# Redesigning a nanobody against a DUF433 protein

The target is a bacterial DUF433 domain-containing protein.

Target sequence: MGATTVKHIKHPYVSFSPKISRGAPVITGTRVRVTDVAIEYDRLGFSPDQIVEAHPHLTLEAVHDALSYYYENRVSLDQKIRKEKDFIKKLSSKSTSFLKKALG

Starting nanobody, numbered sequentially along the chain: QVQLVESGGGVVQPGRSLRLSCAASGFTGIIYYMGWYRQAPGKQRELVASIYLAYDVINYADSVKGRFTISRDNSKNTMYLQMNSLKPEDTAVYYCATDSYSRGKVYDYWGQGTQVTVSS

Backbone model:
């Protein structure tokens, strides 16, 4: 069985850092989480173009890579979204500016 | 050109129902939060009901629980407030409001308001 000469980088636009969102997967070079992209696309119904327009420094290839990563890891990432829902439940009775706090 | 448009206000007798709508248009960003607020003459604006859209988290003021129901149409960025068993104390101007995210910033938007009057 021959050695593989090509490293297959599955998600070149997704990275992890302990200093960013407690090590949650983010789009490389940004603070935009994979789960942010998944929520905006899958739950809120925004197009990749709209997502790129809202978030500085995002590209279409990065957004699509984040979505691919999300669907491959959906079980664990949906659990994180559920935990966030519980936390936000406590915050949702506050002013209209709570979004600034939630997005940090 | 960003607009929040409330509709469905009016004058009704106690015990009757009204349904308010709030349509968001002209936004270039992501809308994560929509809420209904009300302000009676001489009082501070208060939260009535809200949805954090990203997580479908709903909250109600204690004074309206069991009588009012907030809902939304995800694909249209439209929010509704079904107001049943209306009381004179519900008389106020009702405002739709959002927090939205566009080009790296959070913006607050408010509608012009719609009058709800509950009287005999």
């Amino acid at each position: 069985m021959g050695a593989t000469t090509v490293k297959h980088i599955k998600h070149p636009y997704v990275s992890f850092s302990p200093k960013i969102s407690r090590g949650a997967p983010v789009i490389t070079g940004t603070r935009v989480r994979v789960t942010d992209v998944a929520i905006e696309y899958d739950r809120l119904g925004f197009s990749p173009d709209q997502i790129v327009e809202a978030h500085p420094h995002l590209t279409l290839e990065a957004v699509h890579d984040a979505l691919s990563y999300y669907y491959e890891n959906r079980v664990s990432l949906d659990q994180k979204i559920r935990k966030e829902k519980d936390f936000i439940k406590k915050l949702s009775s506050k002013s209209t500016s709570f979004l600034k706090k939630a997005l940090g | 050109q960003v607009q929040l448009v409330e509709s469905g206000g009016g004058v009704v007798q106690p015990g009757r129902s009204l349904r308010l709508s709030c349509a968001a248009s002209g936004f270039t960003g992501i809308i994560y939060y929509m809420g209904w607020y009300r302000q009676a003459p001489g009082k501070q604006r208060e939260l009535v009901a809200s949805i954090y859209l990203a997580y479908d988290v709903i909250n109600y003021a204690d004074s309206v629980k069991g009588r009012f129901t907030i809902s939304r149409d995800n694909s249209k960025n439209t929010m509704y407030l079904q107001m049943n068993s209306l009381k004179p104390e519900d008389t106020a101007v009702y405002y739709c409001a959002t927090d939205s995210y566009s080009r790296g910033k959070v913006y607050d938007y408010w509608g012009q308001g719609t009058q709800v009057t509950v009287s005999s």

All structures and changes in binding described here are computed predictions, not measurements.

## Step 1: Tyr101 to Ile

Q: What happens when Tyr101, in the binder's CDR3 loop, becomes Ile?

A: The modelled interface deteriorates. Tyrosine rests against target Ala54, His55 and Leu103, whereas isoleucine only grazes target Ala54, probably because it lacks the ring's reach. The starting design remains the running best.

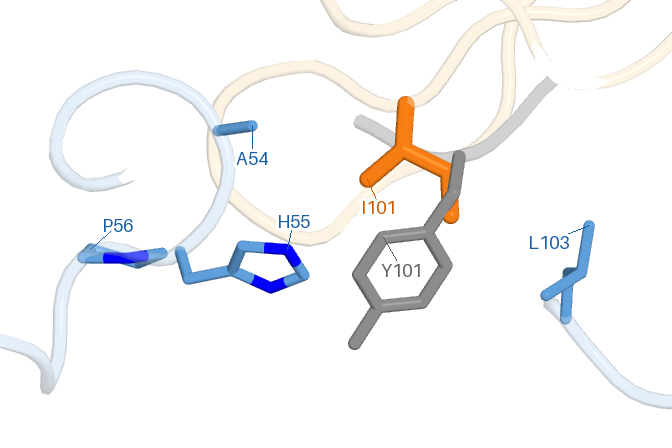
Tyr101 to Ile, with the old side chain gray, the new one orange, and target Ala54, His55, Pro56 and Leu103 blue. Dashes in these pictures mark polar contacts in a single prediction; the text counts only contacts that most of the models share.

## Step 2: Ser102 to Thr

Q: How does changing the neighbouring Ser102 to Thr fare?

A: The modelled interface is about the same. Serine brushes target Ala54, and threonine's extra methyl adds only a glancing contact with target Glu53. The change is not kept.

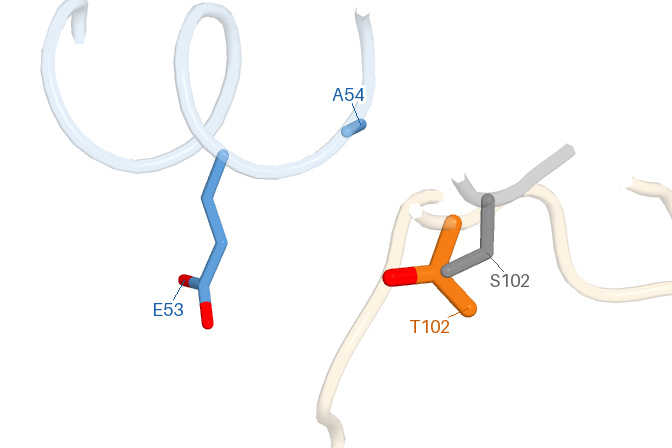
Ser102 to Thr beside target Glu53 and Ala54.

## Step 3: Ile30 to Pro, Tyr101 to Val, Gly104 to Arg

Q: What comes of combining Ile30 to Pro in CDR1 with Tyr101 to Val and Gly104 to Arg in CDR3?

A: The modelled interface deteriorates sharply. In the running best, Ile30 lies against target Glu40, Phe46 and Ala54, while Tyr101 and the Gly104 backbone also engage that alanine. The variant cannot be placed reliably, so its contacts cannot show which change matters most.

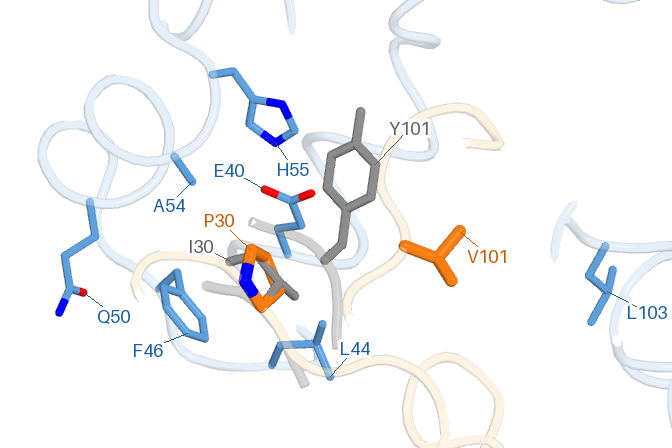
Ile30 to Pro and Tyr101 to Val, with target residues including Glu40, Phe46, Ala54 and His55.

## Step 4: Ile30 to Pro

Q: What does Ile30 to Pro do alone?

A: It makes the modelled interface deteriorate. Proline meets the same target residues as isoleucine, but binder Tyr101 loses its packing against target Ala54. The shape of this CDR1 residue may influence how CDR3 settles.

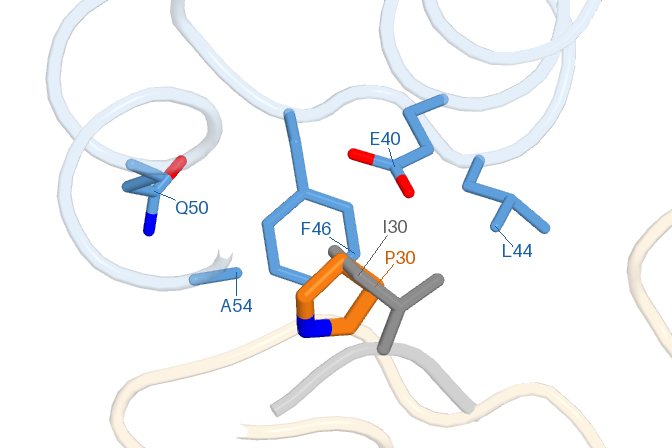
Ile30 to Pro near target Glu40, Phe46 and Ala54.

## Step 5: Ser102 to Leu

Q: And if CDR3's Ser102 becomes Leu?

A: The modelled interface improves, giving a new running best. Where serine only skimmed target Ala54, leucine settles against target Glu53. Binder Arg103 also gains a backbone hydrogen bond and a salt bridge with that glutamate. Longer than serine or threonine, leucine plausibly covers the glutamate's nonpolar stem and positions the loop for these polar contacts.

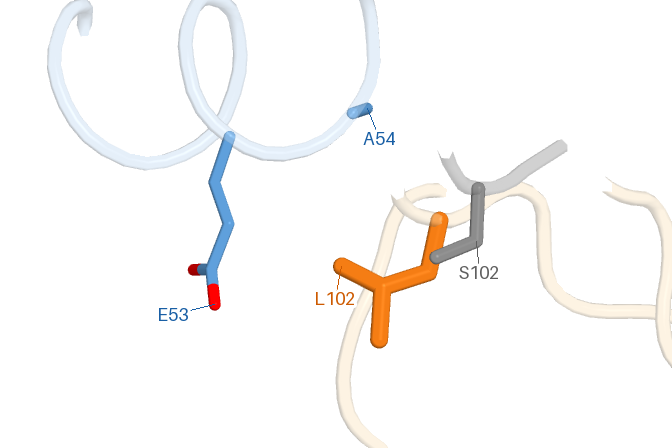
Ser102 to Leu alongside target Glu53 and Ala54.

## Step 6: Tyr101 to Val

Q: With Leu102 in place, what is the effect of Tyr101 to Val?

A: The modelled interface deteriorates. The ring's packing against target Ala54 and His55 gives way to faint contact with target Ala54 and Leu103. Binder Tyr32 now reaches target Leu103, and binder Asp108 forms a salt bridge with target Lys100, but these gains apparently do not compensate.

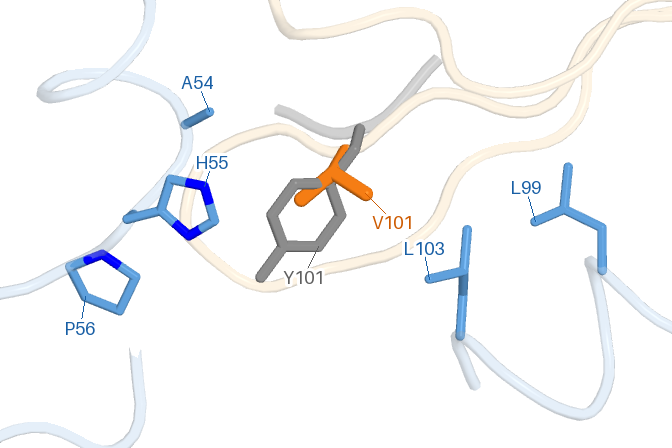
Tyr101 to Val near target Ala54, His55 and Leu103.

## Step 7: Ile30 to Arg, Tyr33 to Phe, Asp108 to Thr

Q: What about Ile30 to Arg and Tyr33 to Phe in CDR1, plus Asp108 to Thr in CDR3?

A: Together they make the modelled interface deteriorate greatly, and no dependable binding arrangement emerges. Beforehand, Tyr33 touches target Phe98 and Asp108 has no lasting partner. A long, charged arginine may fit poorly in Ile30's place beside target Phe46 and Ile51, though this step does not isolate it.

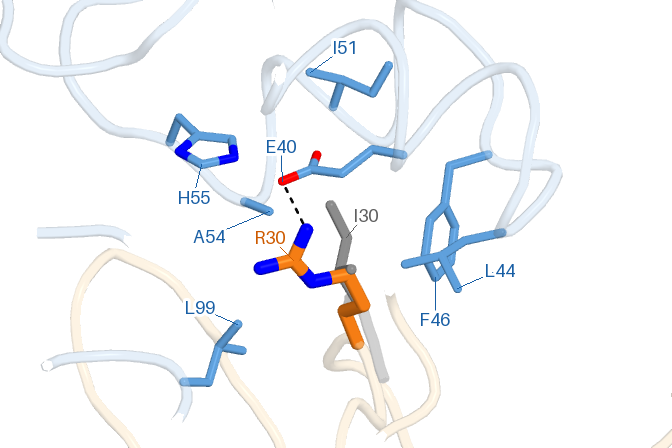
Ile30 to Arg among target Glu40, Phe46, Ile51 and Ala54.

## Step 8: Val57 to Asp

Q: How does the design respond to Val57 to Asp in CDR2?

A: Its modelled interface deteriorates. Valine leans on target Lys85 and Lys89. Aspartate keeps the latter and hydrogen-bonds to target Ser92, but the binder shifts. Although a negative charge looks attractive near lysines, their hydrocarbon stems may be what this position uses.

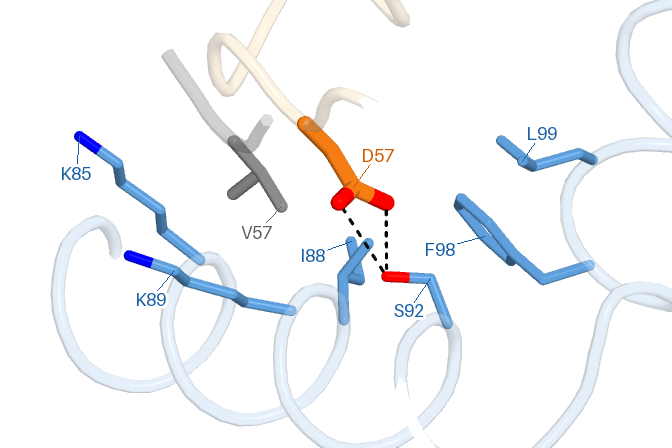
Val57 to Asp with target Lys85, Ile88, Lys89 and Ser92.

## Step 9: Tyr55 to Glu, Leu102 to Tyr, Gly104 to Ile

Q: What follows from Tyr55 to Glu in CDR2, with Leu102 to Tyr and Gly104 to Ile in CDR3?

A: The modelled interface deteriorates severely. The binder moves, and none of the new residues holds a stable contact. Gone are Tyr55's seat among the target's helices, Leu102's packing against target Glu53, and the backbone hydrogen bonds from binder Arg103 to target Glu53 and from binder Gly104 to target Ala54. No single change can be blamed.

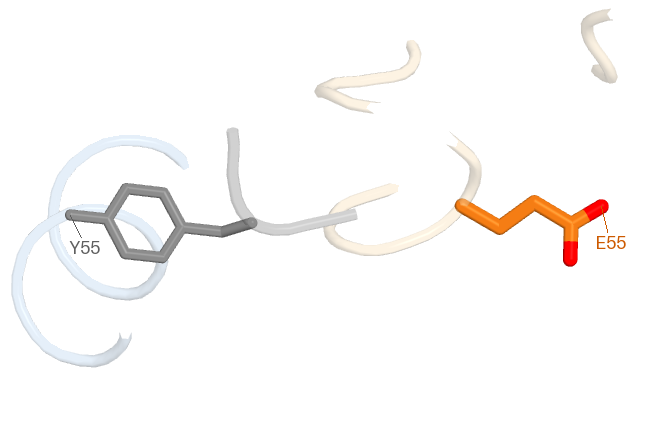
Tyr55 to Glu, with the old binder overlaid on the new pose.

## Step 10: Ile31 to Thr, Tyr33 to His, Asp108 to Val

Q: What comes of Ile31 to Thr and Tyr33 to His in CDR1, with Asp108 to Val in CDR3?

A: The modelled interface improves, and all three changes enter the running best. Thr31 still skims target Leu44 and Phe46, and His33 preserves the contact with target Phe98. Unlike aspartate, Val108 nestles against target Leu99 and Ala102. Binder framework residue Tyr37 also gains contact with that leucine and a hydrogen bond to target Ser97. Replacing a charge beside a hydrophobic patch is a plausible explanation, but the credit belongs to the group.

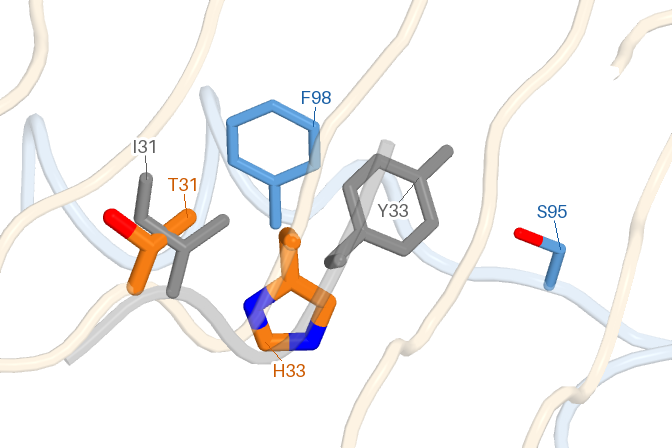
Tyr33 to His and Ile31 to Thr, with target Ser95 and Phe98.

## Step 11: Ala54 to Ser

Q: What if the binder's own Ala54, in CDR2, becomes Ser?

A: The modelled interface improves, so Ser54 is carried forward. Both side chains make only light contact with target Ile39, Arg43 and Leu44, leaving the gain unexplained by the contacts.

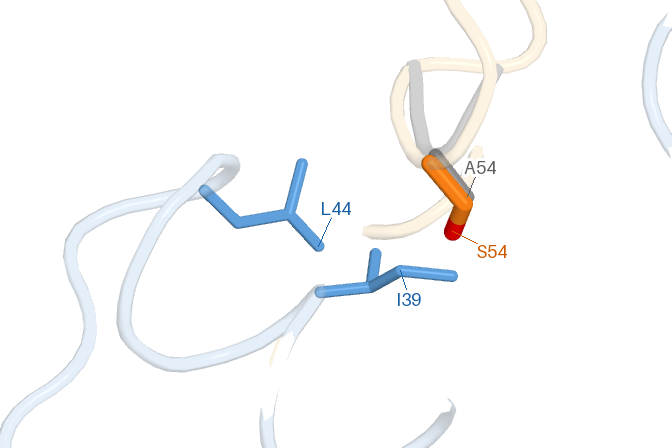
Binder Ala54 to Ser near target Ile39 and Leu44.

## Step 12: Asn59 to Ser

Q: How does Asn59 to Ser, further along CDR2, turn out?

A: The modelled interface holds roughly steady, and Asn59 stays. Asparagine lies against target Ser92 and hydrogen-bonds to its backbone. Serine also hydrogen-bonds to that residue, suggesting that either small polar side chain can serve.

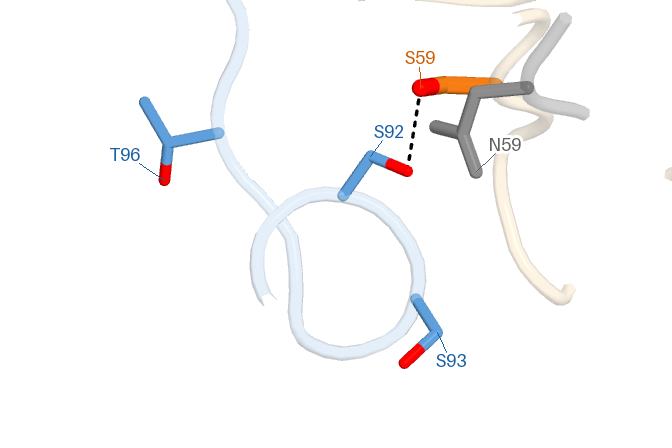
Asn59 to Ser beside target Ser92, Ser93 and Thr96.

## Step 13: Gly35 to Glu

Q: What does Gly35 to Glu do at the end of CDR1?

A: It leaves the modelled interface about level, so Gly35 remains. Glycine hardly reaches target Phe98. Glutamate contacts target Ser97 and Leu99, hydrogen-bonding to the serine and to the backbone of target Phe98 and Leu99. Other binder residues gain packing nearby, while Tyr37 loses target Leu99. The cost of burying a charge may cancel the gains.

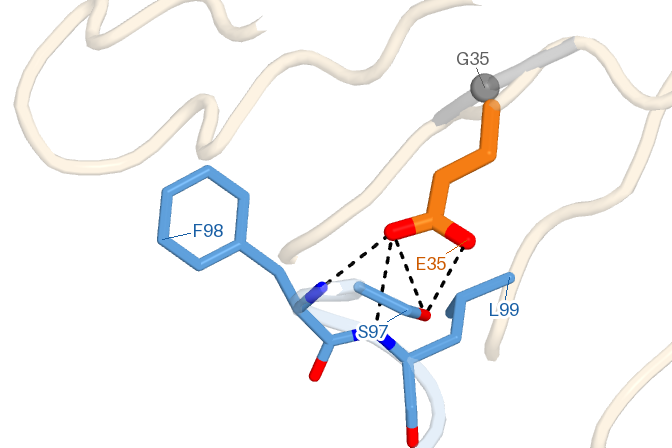
Gly35 to Glu with target Ser97, Phe98 and Leu99.

## Step 14: Asp56 to Glu

Q: What happens when CDR2's Asp56 is lengthened to Glu?

A: Little changes in the modelled interface, and Asp56 is retained. Either acid only grazes target Lys85, so the extra length seems to offer nothing. Binder framework residue Leu47 loses contact with target Thr96 at no evident cost.

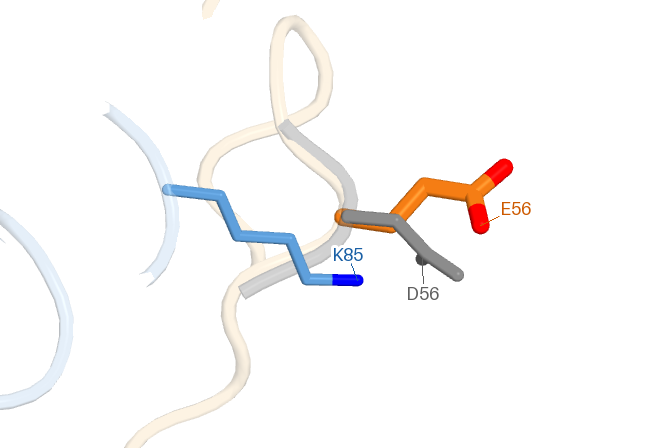
Asp56 to Glu next to target Lys85.

## Step 15: Ser54 to Val

Q: How does binder Ser54 to Val compare with the running best?

A: The modelled interface deteriorates. Valine presses against target Ile39, which serine only brushes, but binder Tyr55 loses hydrogen bonds to target Arg33 and Lys85, and binder Val57 slips off that lysine. The branched side chain may gain its contact by displacing its neighbours.

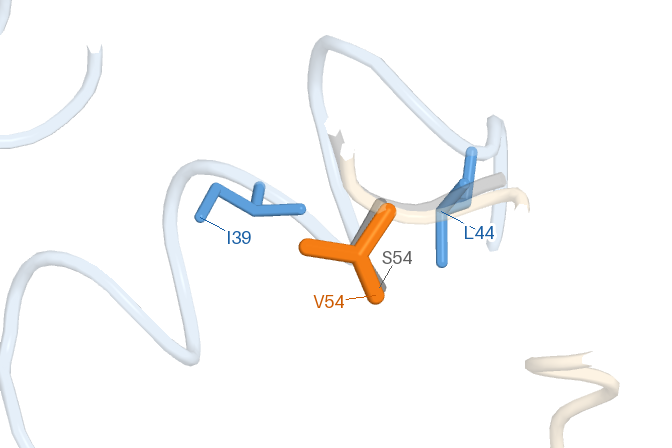
Ser54 to Val beside target Ile39 and Leu44.

## Step 16: Tyr55 to Leu

Q: What is the result of Tyr55 to Leu in CDR2?

A: With leucine, the modelled interface deteriorates. Contact with target Glu84 and Lys85 survives, including the backbone hydrogen bond to the lysine. Lost are the packing against target Ile39, Ile81 and Ile88 and the hydrogen bonds to target Arg33 and Glu84. This site appears to use both tyrosine's broad ring and its polar tip.

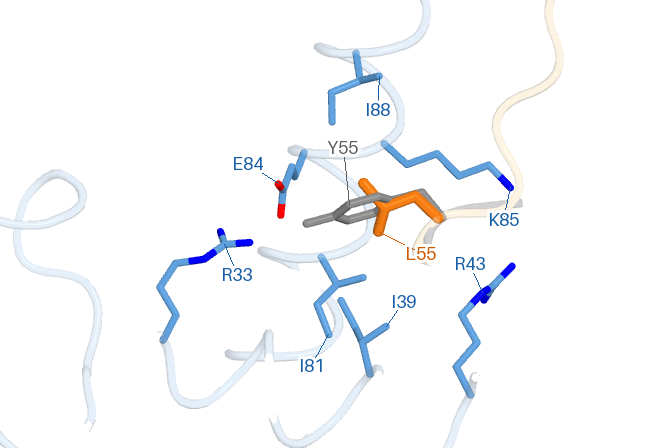
Tyr55 to Leu among target Arg33, Ile39, Ile81, Glu84, Lys85 and Ile88.

## Step 17: Ile30 to Phe

Q: What if CDR1's Ile30 becomes Phe?

A: The modelled interface deteriorates markedly. Both residues contact target Glu40, Phe46, Ile51 and Ala54, so the local partners do not explain it. Elsewhere the framework gains contacts, but binder Val57 loses target Lys85 and binder Tyr101 loses target His55. The bulkier ring may nudge the other loops out of place.

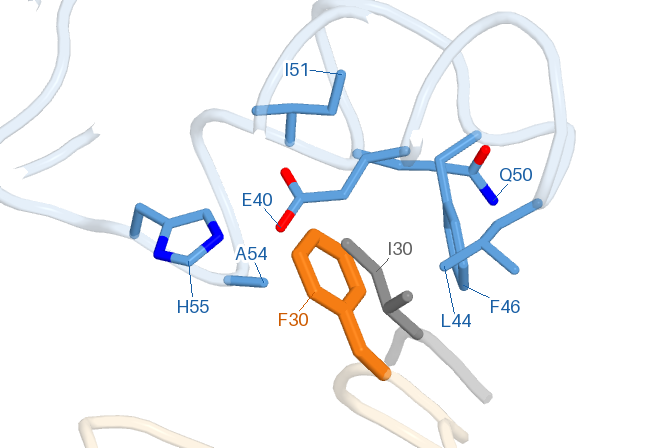
Ile30 to Phe with target Glu40, Phe46, Ile51 and Ala54.

## Step 18: Tyr101 to Trp

Q: How does Tyr101 to Trp fare in CDR3?

A: The swap makes the modelled interface deteriorate. Tryptophan gives up tyrosine's close fit against target Ala54 and His55, merely brushing target Ala54 and Phe98. With isoleucine and valine also falling short, the site seems to prefer tyrosine's particular size and shape.

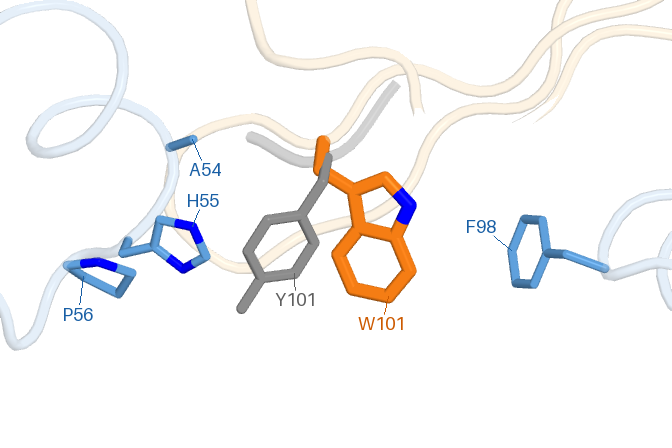
Tyr101 to Trp near target Ala54, His55, Pro56 and Phe98.

## Step 19: Ile30 to Gly

Q: What does Ile30 to Gly do in CDR1?

A: The modelled interface deteriorates steeply. Isoleucine's packing shrinks to a faint touch on target Phe46. Binder Tyr32 gains contact with that ring, but binder Leu47, Val57 and Tyr101 each lose packing. An empty space and a more flexible loop are likely contributors.

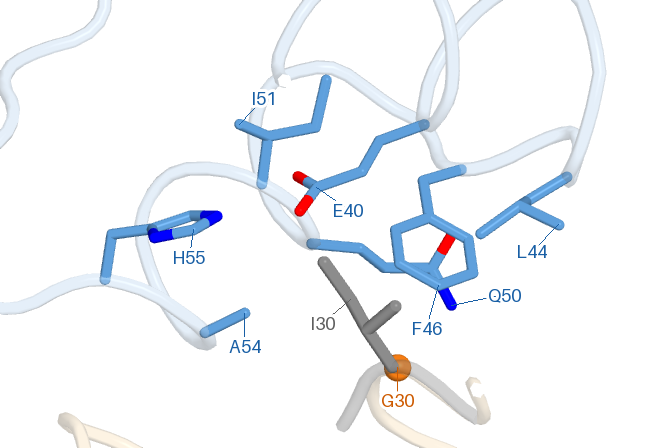
Ile30 to Gly amid target Glu40, Phe46, Ile51 and Ala54.

## The overall best design

The best design comes from step 11 and carries Ile31 to Thr, Tyr33 to His, Ala54 to Ser, Ser102 to Leu and Asp108 to Val. Its modelled interface improves greatly on the start and is predicted with confidence.

Final sequence: QVQLVESGGGVVQPGRSLRLSCAASGFTGITYHMGWYRQAPGKQRELVASIYLSYDVINYADSVKGRFTISRDNSKNTMYLQMNSLKPEDTAVYYCATDSYLRGKVYVYWGQGTQVTVSS

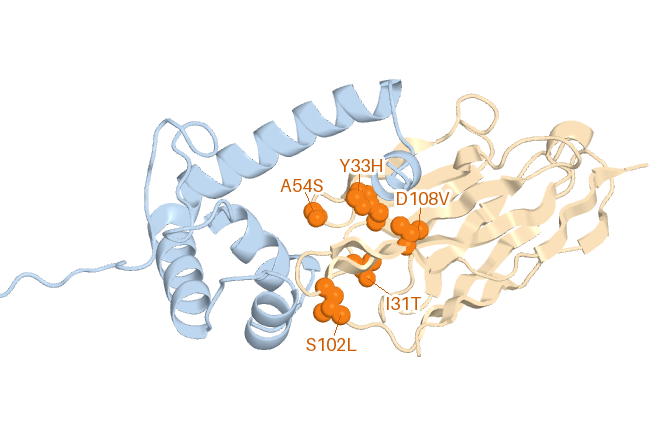
The whole final complex, with the target pale blue, the binder pale orange and the changed side chains as orange spheres.

## What this target wants from a binder

The predictions favor keeping three binder anchors. Ile30 supplies a medium-sized hydrophobic side chain against target Glu40, Phe46, Ile51 and Ala54. Tyr55 lays its ring among target Ile39, Ile81 and Ile88 while hydrogen-bonding to target Arg33 and Glu84. Tyr101 fits against target Ala54 and His55.

Around these, the models favor Leu102 and a positive Arg103 at target Glu53, with the backbone of binder Arg103 and Gly104 bonded to the target's. CDR2 does best with a small serine at 54 and a nonpolar valine at 57, while 59 accepts asparagine or serine. Binder His33, Tyr37, Val108 and Trp110 cover the hydrophobic patch of target Phe98, Leu99 and Ala102, although His33 and Val108 are supported only as a set with Thr31.

The predictions disfavor proline, phenylalanine or glycine at binder position 30, the tested replacements for either anchor tyrosine, valine at 54 and aspartate at 57. Extra contacts alone, as with binder Glu35, need not raise predicted affinity, so each change is best judged by what happens across the whole interface.